Researcher: The target is the tail fiber assembly protein from Escherichia coli.

Target sequence: MQKYIFSADKNAFFPVELKIAYQESGEWPDDGIEIDDTVAAEFMKEAPEGKYRGVIDGMPAWIDIPPPTHEEQIAAAMRNKLLQP

Starting nanobody, numbered sequentially like the target: QVQLVESGGGLVQAGGSLRLSCAASGSVSSIAVVGWYRQAPGKERELVAAIFSRSGKTYYADSVKGRFTISRDNAKNTVYLQMNSLKPEDTAVYYCAAHVPRSGYLYWGQGTQVTVSS

Predicted structure:
């Protein structure tokens, strides 16, 4: 099983087996934390519908893409219904 | 997604040389580092060399320093491992791997066999 760290600043995952190479290059993240294998597996996959991966309290999290406002929804629905050829 | 194809492996006498190639395709601009790993039967794989895309900096394991040189041809999206002064203990399957930090994935080639006879 591949072990990972997560960098909140970069919103990115780094495999521990590359740590030495990354440290020698100066590119290993300063803020990396080790994360549980199940957490890594969950948040490295494609984001669920309506969500994107962000950071909450230094950890990866699925964040809702804001829905359109009520006015935006009404305007879009009216445009689609009334203006369609 | 990143696809990697290794080539250049084979049988060589001790003291000889081989040059491995790792051709990358797909989302190659997302790659931060390409590394060469090797794994001998019954042993854990080890990172032997790596080259970083942005800085061009290189890493070598102590066991190969001075004998192996990693390099990159950006026009061909290909990373090379020049292996000189080969020893029987260098016998292994050699894999290239590319790390994409944003996705987190380490993408692997299928491997190429290097066999060094004494």
């Amino acid at each position: 099983m591949q072990k990972y760290i997560f960098s909140a600043d970069k919103n990115a995952f780094f495999p521990v087996e590359l740590k030495i190479a990354y440290q020698e290059s100066g590119e290993w993240p300063d803020d990396g934390i080790e994360i549980d294998d199940t957490v890594a597996a969950e948040f490295m996959k494609e984001a669920p519908e309506g969500k994107y991966r962000g950071v909450i309290d230094g950890m990866p999290a699925w964040i809702d893409i804001p829905p359109p406002t009520h006015e935006e929804q009404i305007a879009a629905a009216m445009r689609n219904k009334l203006l369609q050829p | 997604q990143v696809q990697l194809v290794e080539s250049g492996g084979g049988l060589v006498q001790a003291g000889g040389s081989l040059r491995l190639s790792c051709a990358a395709s797909g989302s190659v601009s997302s790659i931060a580092v390409v590394g060469w790993y090797r794994q001998a039967p019954g042993k854990e794989r080890e990172l032997v060399a790596a080259i970083f895309s942005r800085s061009g900096k290189t890493y070598y394991a102590d066991s190969v320093k001075g004998r192996f040189t990693i390099s990159r041809d950006n026009a061909k999206n290909t990373v090379y491992l020049q292996m000189n002064s080969l020893k029987p203990e260098d016998t292994a399957v050699y894999y290239c791997a590319a790390h994409v930090p944003r996705s987190g994935y380490l993408y692997w080639g299928q491997g190429t066999q290097v066999t060094v006879s004494s």

Modeller: Every structure and outcome here is a computed view of the interface, not a laboratory measurement.

Researcher: Do the replacements Phe52Ile in CDR2 and Gly104Met in CDR3 make this nanobody a better or a worse binder?

Modeller: A far worse one, as predicted, with no reliable pose. Phe52 lies against target Ala21, Tyr22, Ser25 and Glu27, while Gly104 skims target Tyr4, Phe13 and Met44. Losing the broad ring or crowding the glycine's space could be responsible.

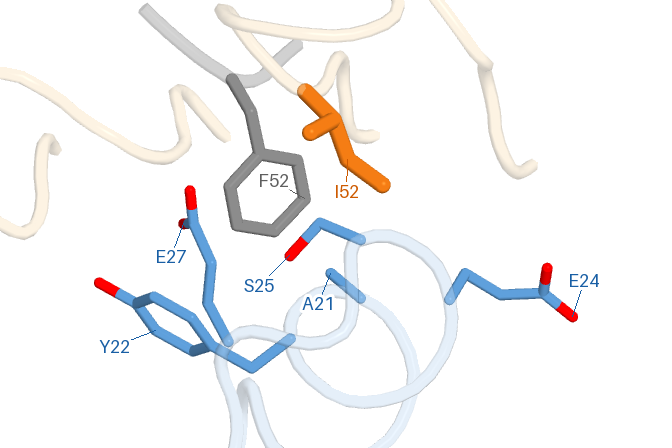
Phe52Ile near target Ala21, Tyr22, Ser25 and Glu27, with the old side chain gray, the new orange and the target blue. Each close-up shows one of several predicted models, with close polar atoms joined by dashes; a bond that most other predictions lack is treated as absent in the text.

Researcher: Does predicted binding survive Tyr59His in CDR2 with Ser103Asp in CDR3?

Modeller: Yes, and it improves, making this the best design so far. Tyr59 rests on target Ile20, Ala21 and Glu24; the smaller histidine keeps Ala21 and hydrogen-bonds to Glu24. Asp103 only brushes target Met44, and binder Lys57 loses its hydrogen bond to the target's Ser25 backbone. Pairing histidine with an acid plausibly helps, though neither replacement appears alone.

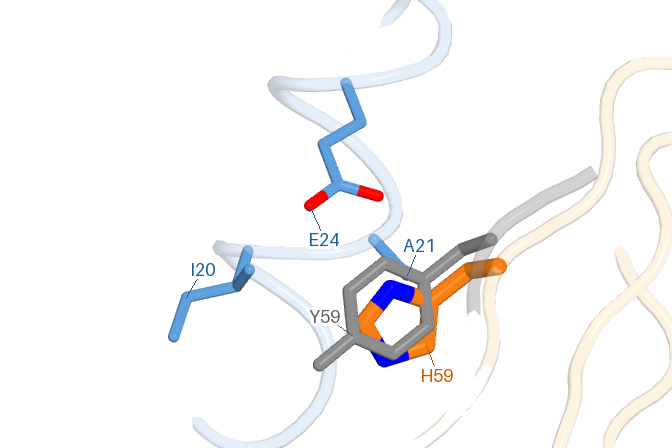
Tyr59His beside target Ile20, Ala21 and Glu24.

Researcher: Do Tyr105Phe and Leu106Arg, both in CDR3, undermine the best design so far?

Modeller: Yes, predicted binding weakens. Phe105 still leans on target Met44, and Arg106 keeps the leucine's contact with target Pro15 while adding a salt bridge to target Glu17. These contacts do not explain the decline.

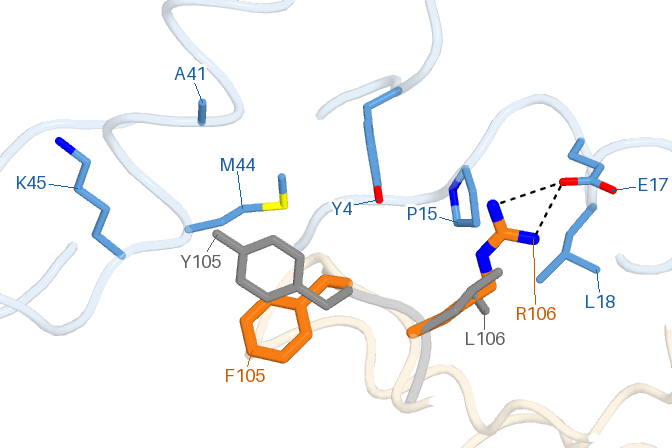
Tyr105Phe and Leu106Arg near target Pro15, Glu17 and Met44.

Researcher: Is Pro101Lys with Gly104Asp, in CDR3, a downgrade?

Modeller: Yes, a predicted downgrade. Pro101 forms a backbone-to-backbone hydrogen bond with target Phe13 and sits against Phe14; lysine gives up both. Asp104 gains contact with target Ala12 and Phe13, a hydrogen bond to the Phe13 backbone and a salt bridge to Arg53. These may not make up for losing proline, whose ring restrains the loop.

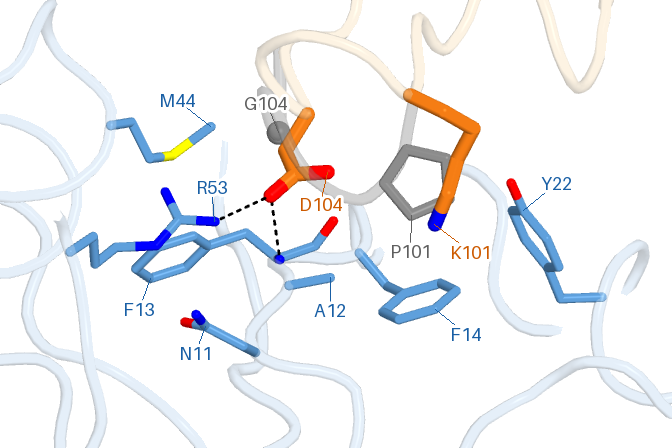
Pro101Lys and Gly104Asp near target Ala12, Phe13, Phe14 and Arg53.

Researcher: Is the binder better or worse with Ser53Thr in CDR2 and Leu106Arg?

Modeller: Far worse, by prediction. Neither serine nor threonine at 53 touches the target steadily. Arg106 trades contact with target Pro15 for a hydrogen bond to the Met44 backbone. Both arginine variants decline, hinting that nonpolar leucine suits this spot better.

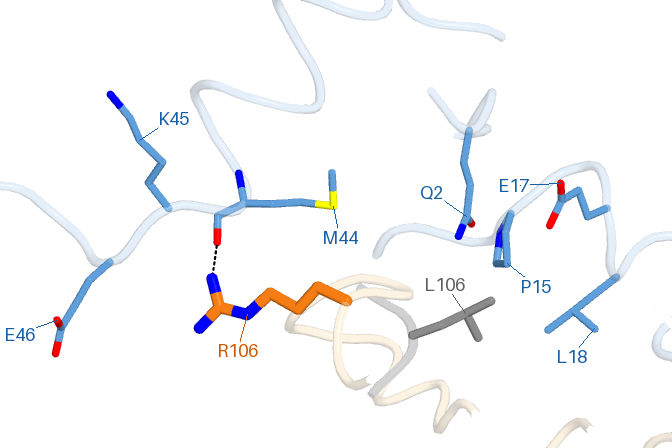
Leu106Arg near target Pro15, Glu17 and Met44.

Researcher: Does binding come through Pro101Asn and Leu106Ala intact?

Modeller: No, it is predicted to weaken sharply, and placement becomes uncertain. The pair removes the proline ring from target Phe14 and shortens the side chain covering target Pro15, probably thinning the nonpolar contact there.

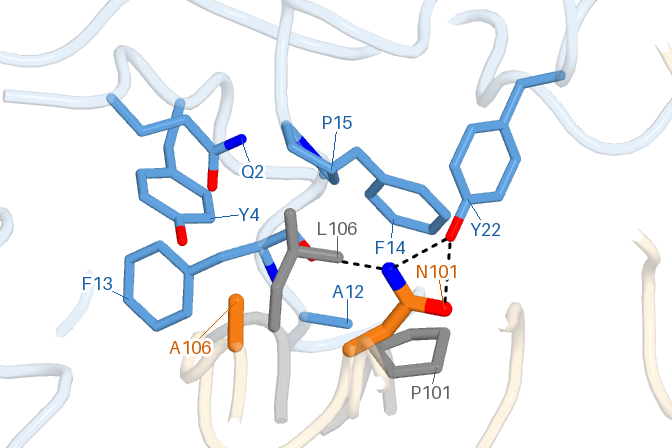
Pro101Asn and Leu106Ala near target Phe13, Phe14 and Pro15.

Researcher: Do Phe52Leu and Lys57Gly, in CDR2, undercut what already works?

Modeller: No, the variant keeps pace in the predictions, though it is not carried forward. Leu52 keeps target Tyr22 and Ser25, exchanging Ala21 for Glu27. Gly57 merely grazes Ser25, where lysine rested. Binder Ala32 now meets target Tyr22, and binder His59 settles against target Ile20 and Glu24, perhaps compensating. So an aromatic ring at 52 appears dispensable.

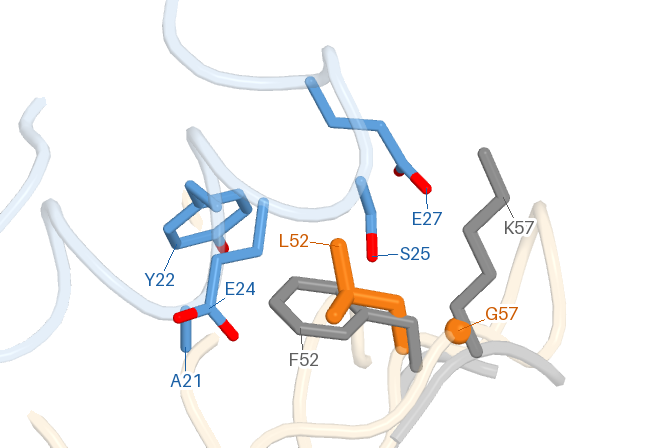
Phe52Leu and Lys57Gly beside target Ala21, Tyr22, Ser25 and Glu27.

Researcher: Should His59Asn with Pro101Phe count as a step down?

Modeller: Yes, a large predicted drop, without a dependable pose. His59's bond to target Glu24 and Pro101's hold on target Phe13 and Phe14 are disturbed together. Phenylalanine is nonpolar, but cannot restrain a backbone as proline does, which may matter.

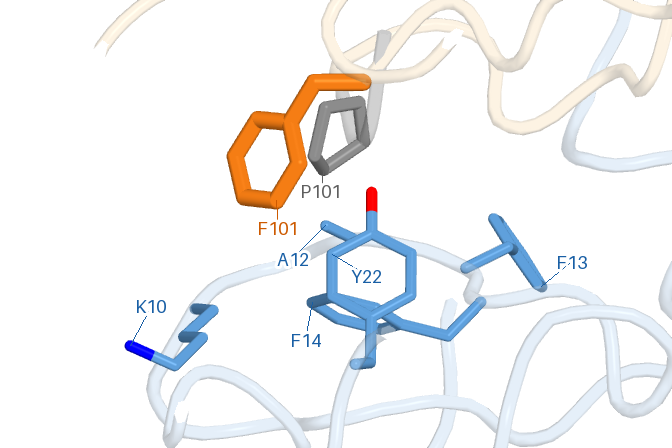
Pro101Phe near target Ala12, Phe13 and Phe14.

Researcher: Do Lys57Leu and Gly104Arg make a better or a worse binder?

Modeller: A much worse one in the model, which finds no convincing placement. Lys57's contact with target Ser25 seemed expendable earlier, so suspicion leans toward arginine, long and charged, where glycine skims target Tyr4, Phe13, Pro15 and Met44.

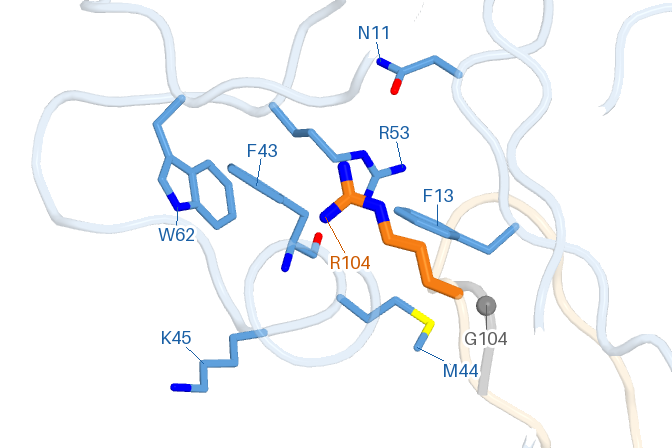
Gly104Arg, laid onto the earlier design's pose, near target Phe13, Met44 and Arg53.

Researcher: Does binding withstand His59Asn together with His99Ser in CDR3?

Modeller: No, predicted binding falls steeply and the pose is unresolved. His99 hydrogen-bonds to the target's Phe13 backbone and to Tyr22, while nestling against Phe14, Pro15, Leu18 and Tyr22. Serine is probably too short to do all that, although His59Asn may share the blame.

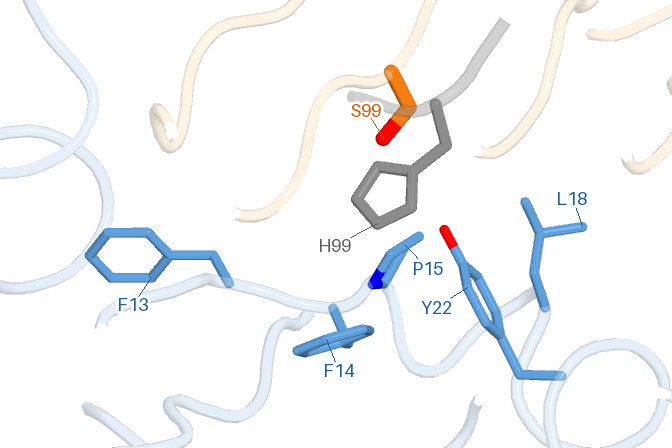
His99Ser among target Phe13, Phe14, Pro15, Leu18 and Tyr22.

Researcher: Do Asp103Ser and Tyr105Arg undermine the best design so far?

Modeller: Yes, the prediction is worse. Position 103 stays peripheral, but Arg105 hardly reaches target Met44, which tyrosine lay against. Hydrogen bonds from binder Tyr37 to target Glu17 and binder Ser55 to target Glu27 also vanish. A charged group may be a poor partner for methionine.

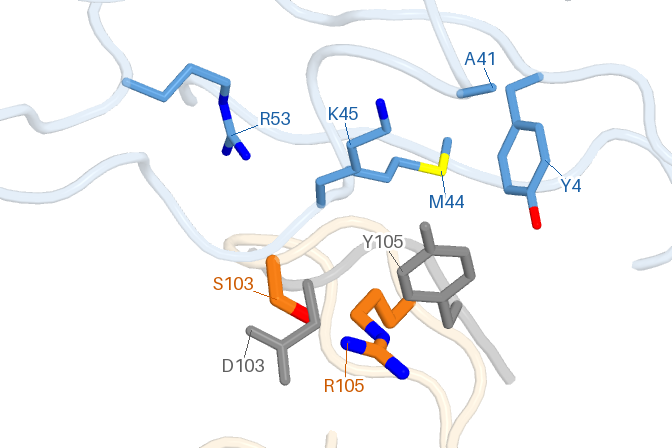
Asp103Ser and Tyr105Arg near target Tyr4, Met44 and Arg53.

Researcher: Are Ser55Arg and His59Gln, both in CDR2, a downgrade?

Modeller: Yes, a severe predicted one, with no trustworthy pose. Ser55 hydrogen-bonds to target Glu27, and His59 to target Glu24. Arginine's charge suits an acid, but its size may not fit, and flexible glutamine may not match histidine's ring against target Ala21.

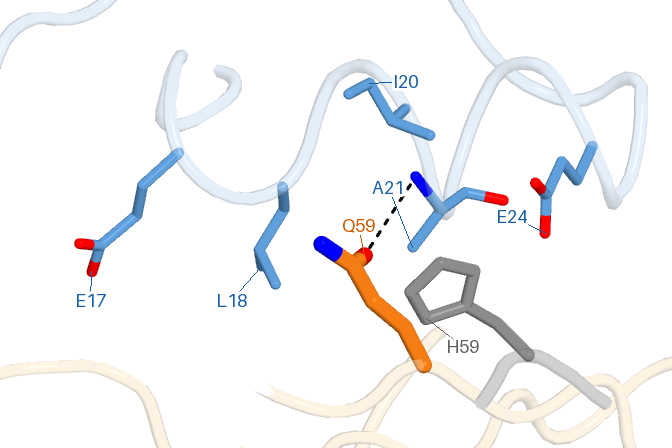
His59Gln near target Ile20, Ala21 and Glu24.

Researcher: Do Asp103Val and Tyr105Gln leave the binder better or worse?

Modeller: Better, as predicted, and this becomes the best design so far. Val103 lightly touches target Phe13, Met44 and Arg53, where aspartate brushed only Met44. Gln105 rests on Met44 as tyrosine did, so no ring seems necessary. Such similar contacts leave the gain unexplained, and neither replacement can take sole credit.

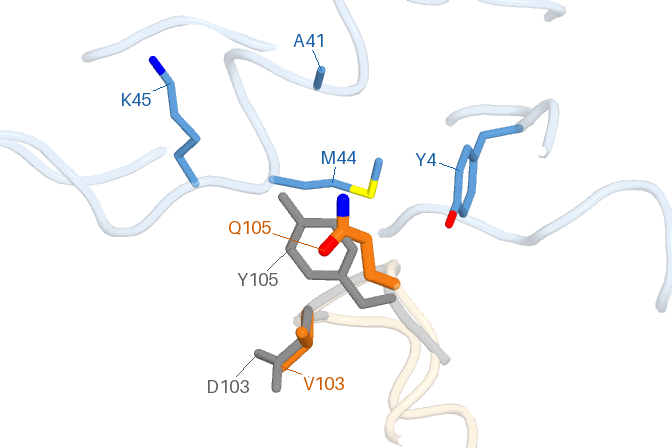
Asp103Val and Tyr105Gln near target Tyr4, Ala41 and Met44.

Researcher: Does binding survive His99Gln and Arg102Met, in CDR3?

Modeller: No, it is predicted to weaken greatly. Gln99 keeps both of histidine's hydrogen bonds but stops packing against target Phe14 and Tyr22. Met102 keeps the backbone bond to target Arg53 and removes a like-charge pairing with it, yet loses target Asn11. Binder Gln105 also slips off target Met44. Hydrogen bonds apparently do not suffice without the surrounding fit.

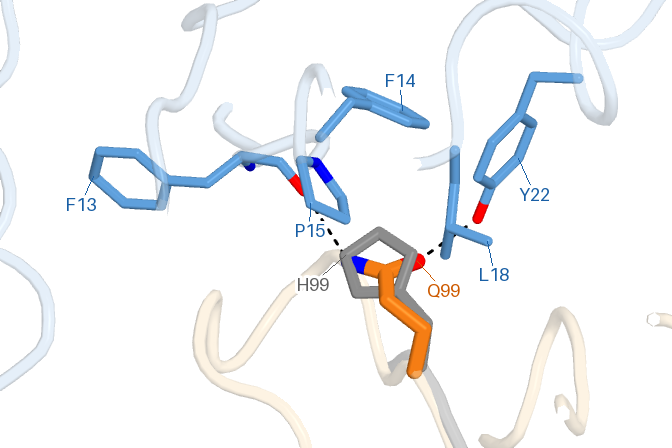
His99Gln among target Phe13, Phe14, Pro15, Leu18 and Tyr22.

Researcher: Do His99Phe and Gln105Tyr erode what the design does well?

Modeller: Yes, heavily, in a prediction that yields no settled pose. Tyr105 sat on target Met44 in earlier designs, making Phe99 the likelier cause. It offers a ring but lacks the nitrogens that bond to target Phe13 and Tyr22.

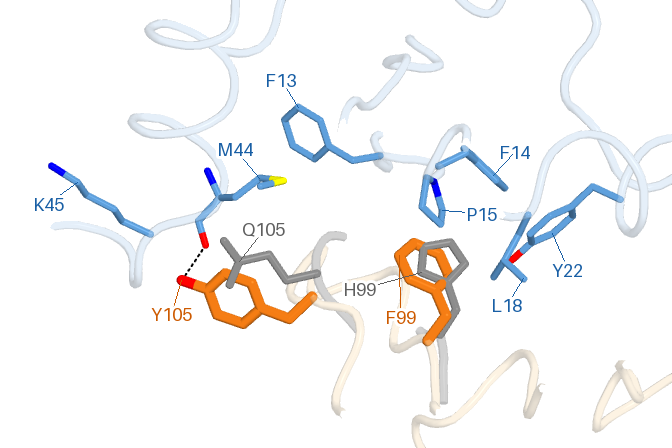
His99Phe and Gln105Tyr near target Phe13, Tyr22 and Met44.

Researcher: Is Thr58Lys in CDR2 with Gly104Asp a step backward?

Modeller: Yes, a big one by prediction, and the pose is uncertain. Thr58 only grazes target Glu24, so lysine disturbs little direct contact. Aspartate puts bulk and charge beside target Phe13 and Met44, where glycine may simply fit better.

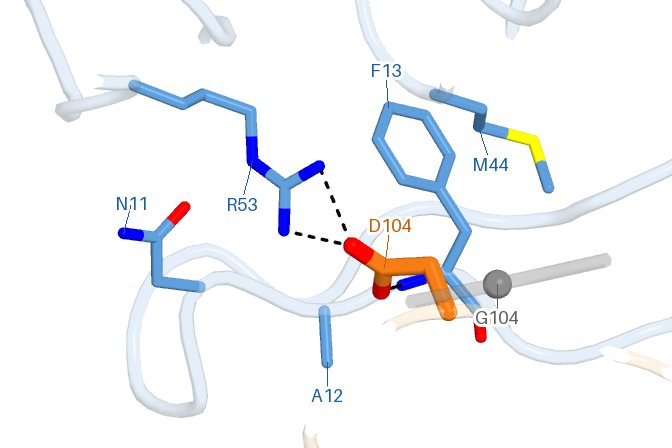
Gly104Asp near target Phe13, Met44 and Arg53.

Researcher: Do Val33Thr in CDR1 and Gly104Asp give a better or a worse binder?

Modeller: A far worse one, computationally, again lacking a credible pose. Val33 presses on target Tyr22, and threonine puts a hydroxyl into that nonpolar contact. Asp104 accompanies other declines, so threonine's own cost is unclear.

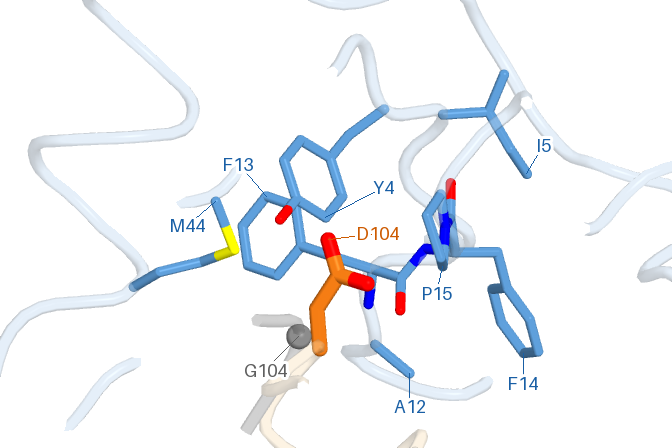
Gly104Asp, laid onto the earlier design's pose, near target Tyr4, Phe13, Pro15 and Met44.

Researcher: Does binding stay intact with Ser55Arg and Gly104Val?

Modeller: No, it drops sharply in the prediction, with no clear placement. Ser55 by now only skims target Ser25 and Glu27. Valine is uncharged, which suggests that bulk or lost backbone freedom matters at 104, though Arg55 could also contribute.

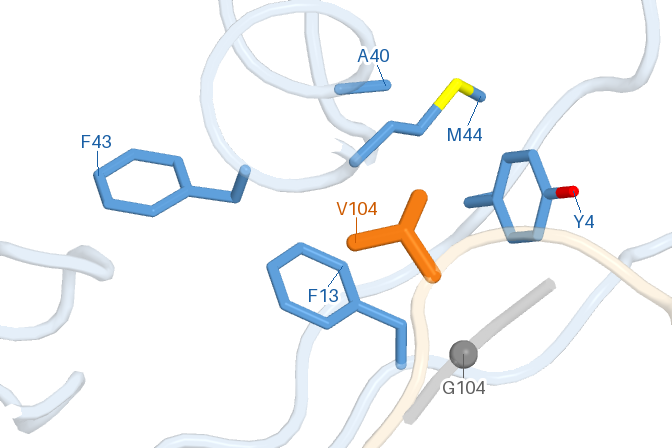
Gly104Val near target Tyr4, Phe13 and Met44.

Researcher: Which design comes out best overall?

Modeller: The one carrying Tyr59His, Ser103Val and Tyr105Gln relative to the start. It has better predicted binding and a confidently modelled interface.

Its sequence: QVQLVESGGGLVQAGGSLRLSCAASGSVSSIAVVGWYRQAPGKERELVAAIFSRSGKTHYADSVKGRFTISRDNAKNTVYLQMNSLKPEDTAVYYCAAHVPRVGQLYWGQGTQVTVSS

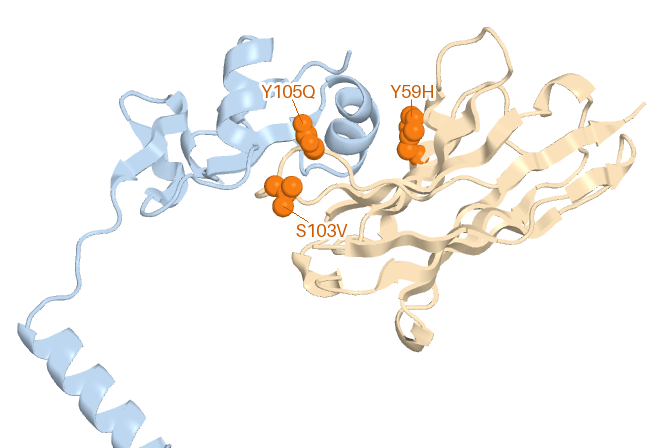
The final complex, with the target pale blue, the binder pale orange and side chains differing from the start as orange spheres.

Researcher: What does this target want from a binder?

Modeller: The predictions favor a CDR3 fitted to target Phe13, Phe14 and Pro15. Binder His99 supplies both a ring and hydrogen bonding, Pro101 pairs with the target backbone, and Arg102 meets target Asn11 and Arg53. Glycine is favored at 104, valine at 103 together with glutamine at 105 by target Met44, and leucine at 106.

Along the neighboring target helix, they favor nonpolar binder Val33 on Tyr22, phenylalanine or possibly leucine at 52, and His59 bonding to Glu24. From the framework, Tyr37 bonds to target Glu17 and Leu47 covers target Leu18.

Replacements always come in pairs here, so individual preferences are inferences. Still, the predictions argue against replacing His99, Pro101 or His59, adding a side chain at 104, putting arginine at 55, 105 or 106, or trading close packing for a salt bridge.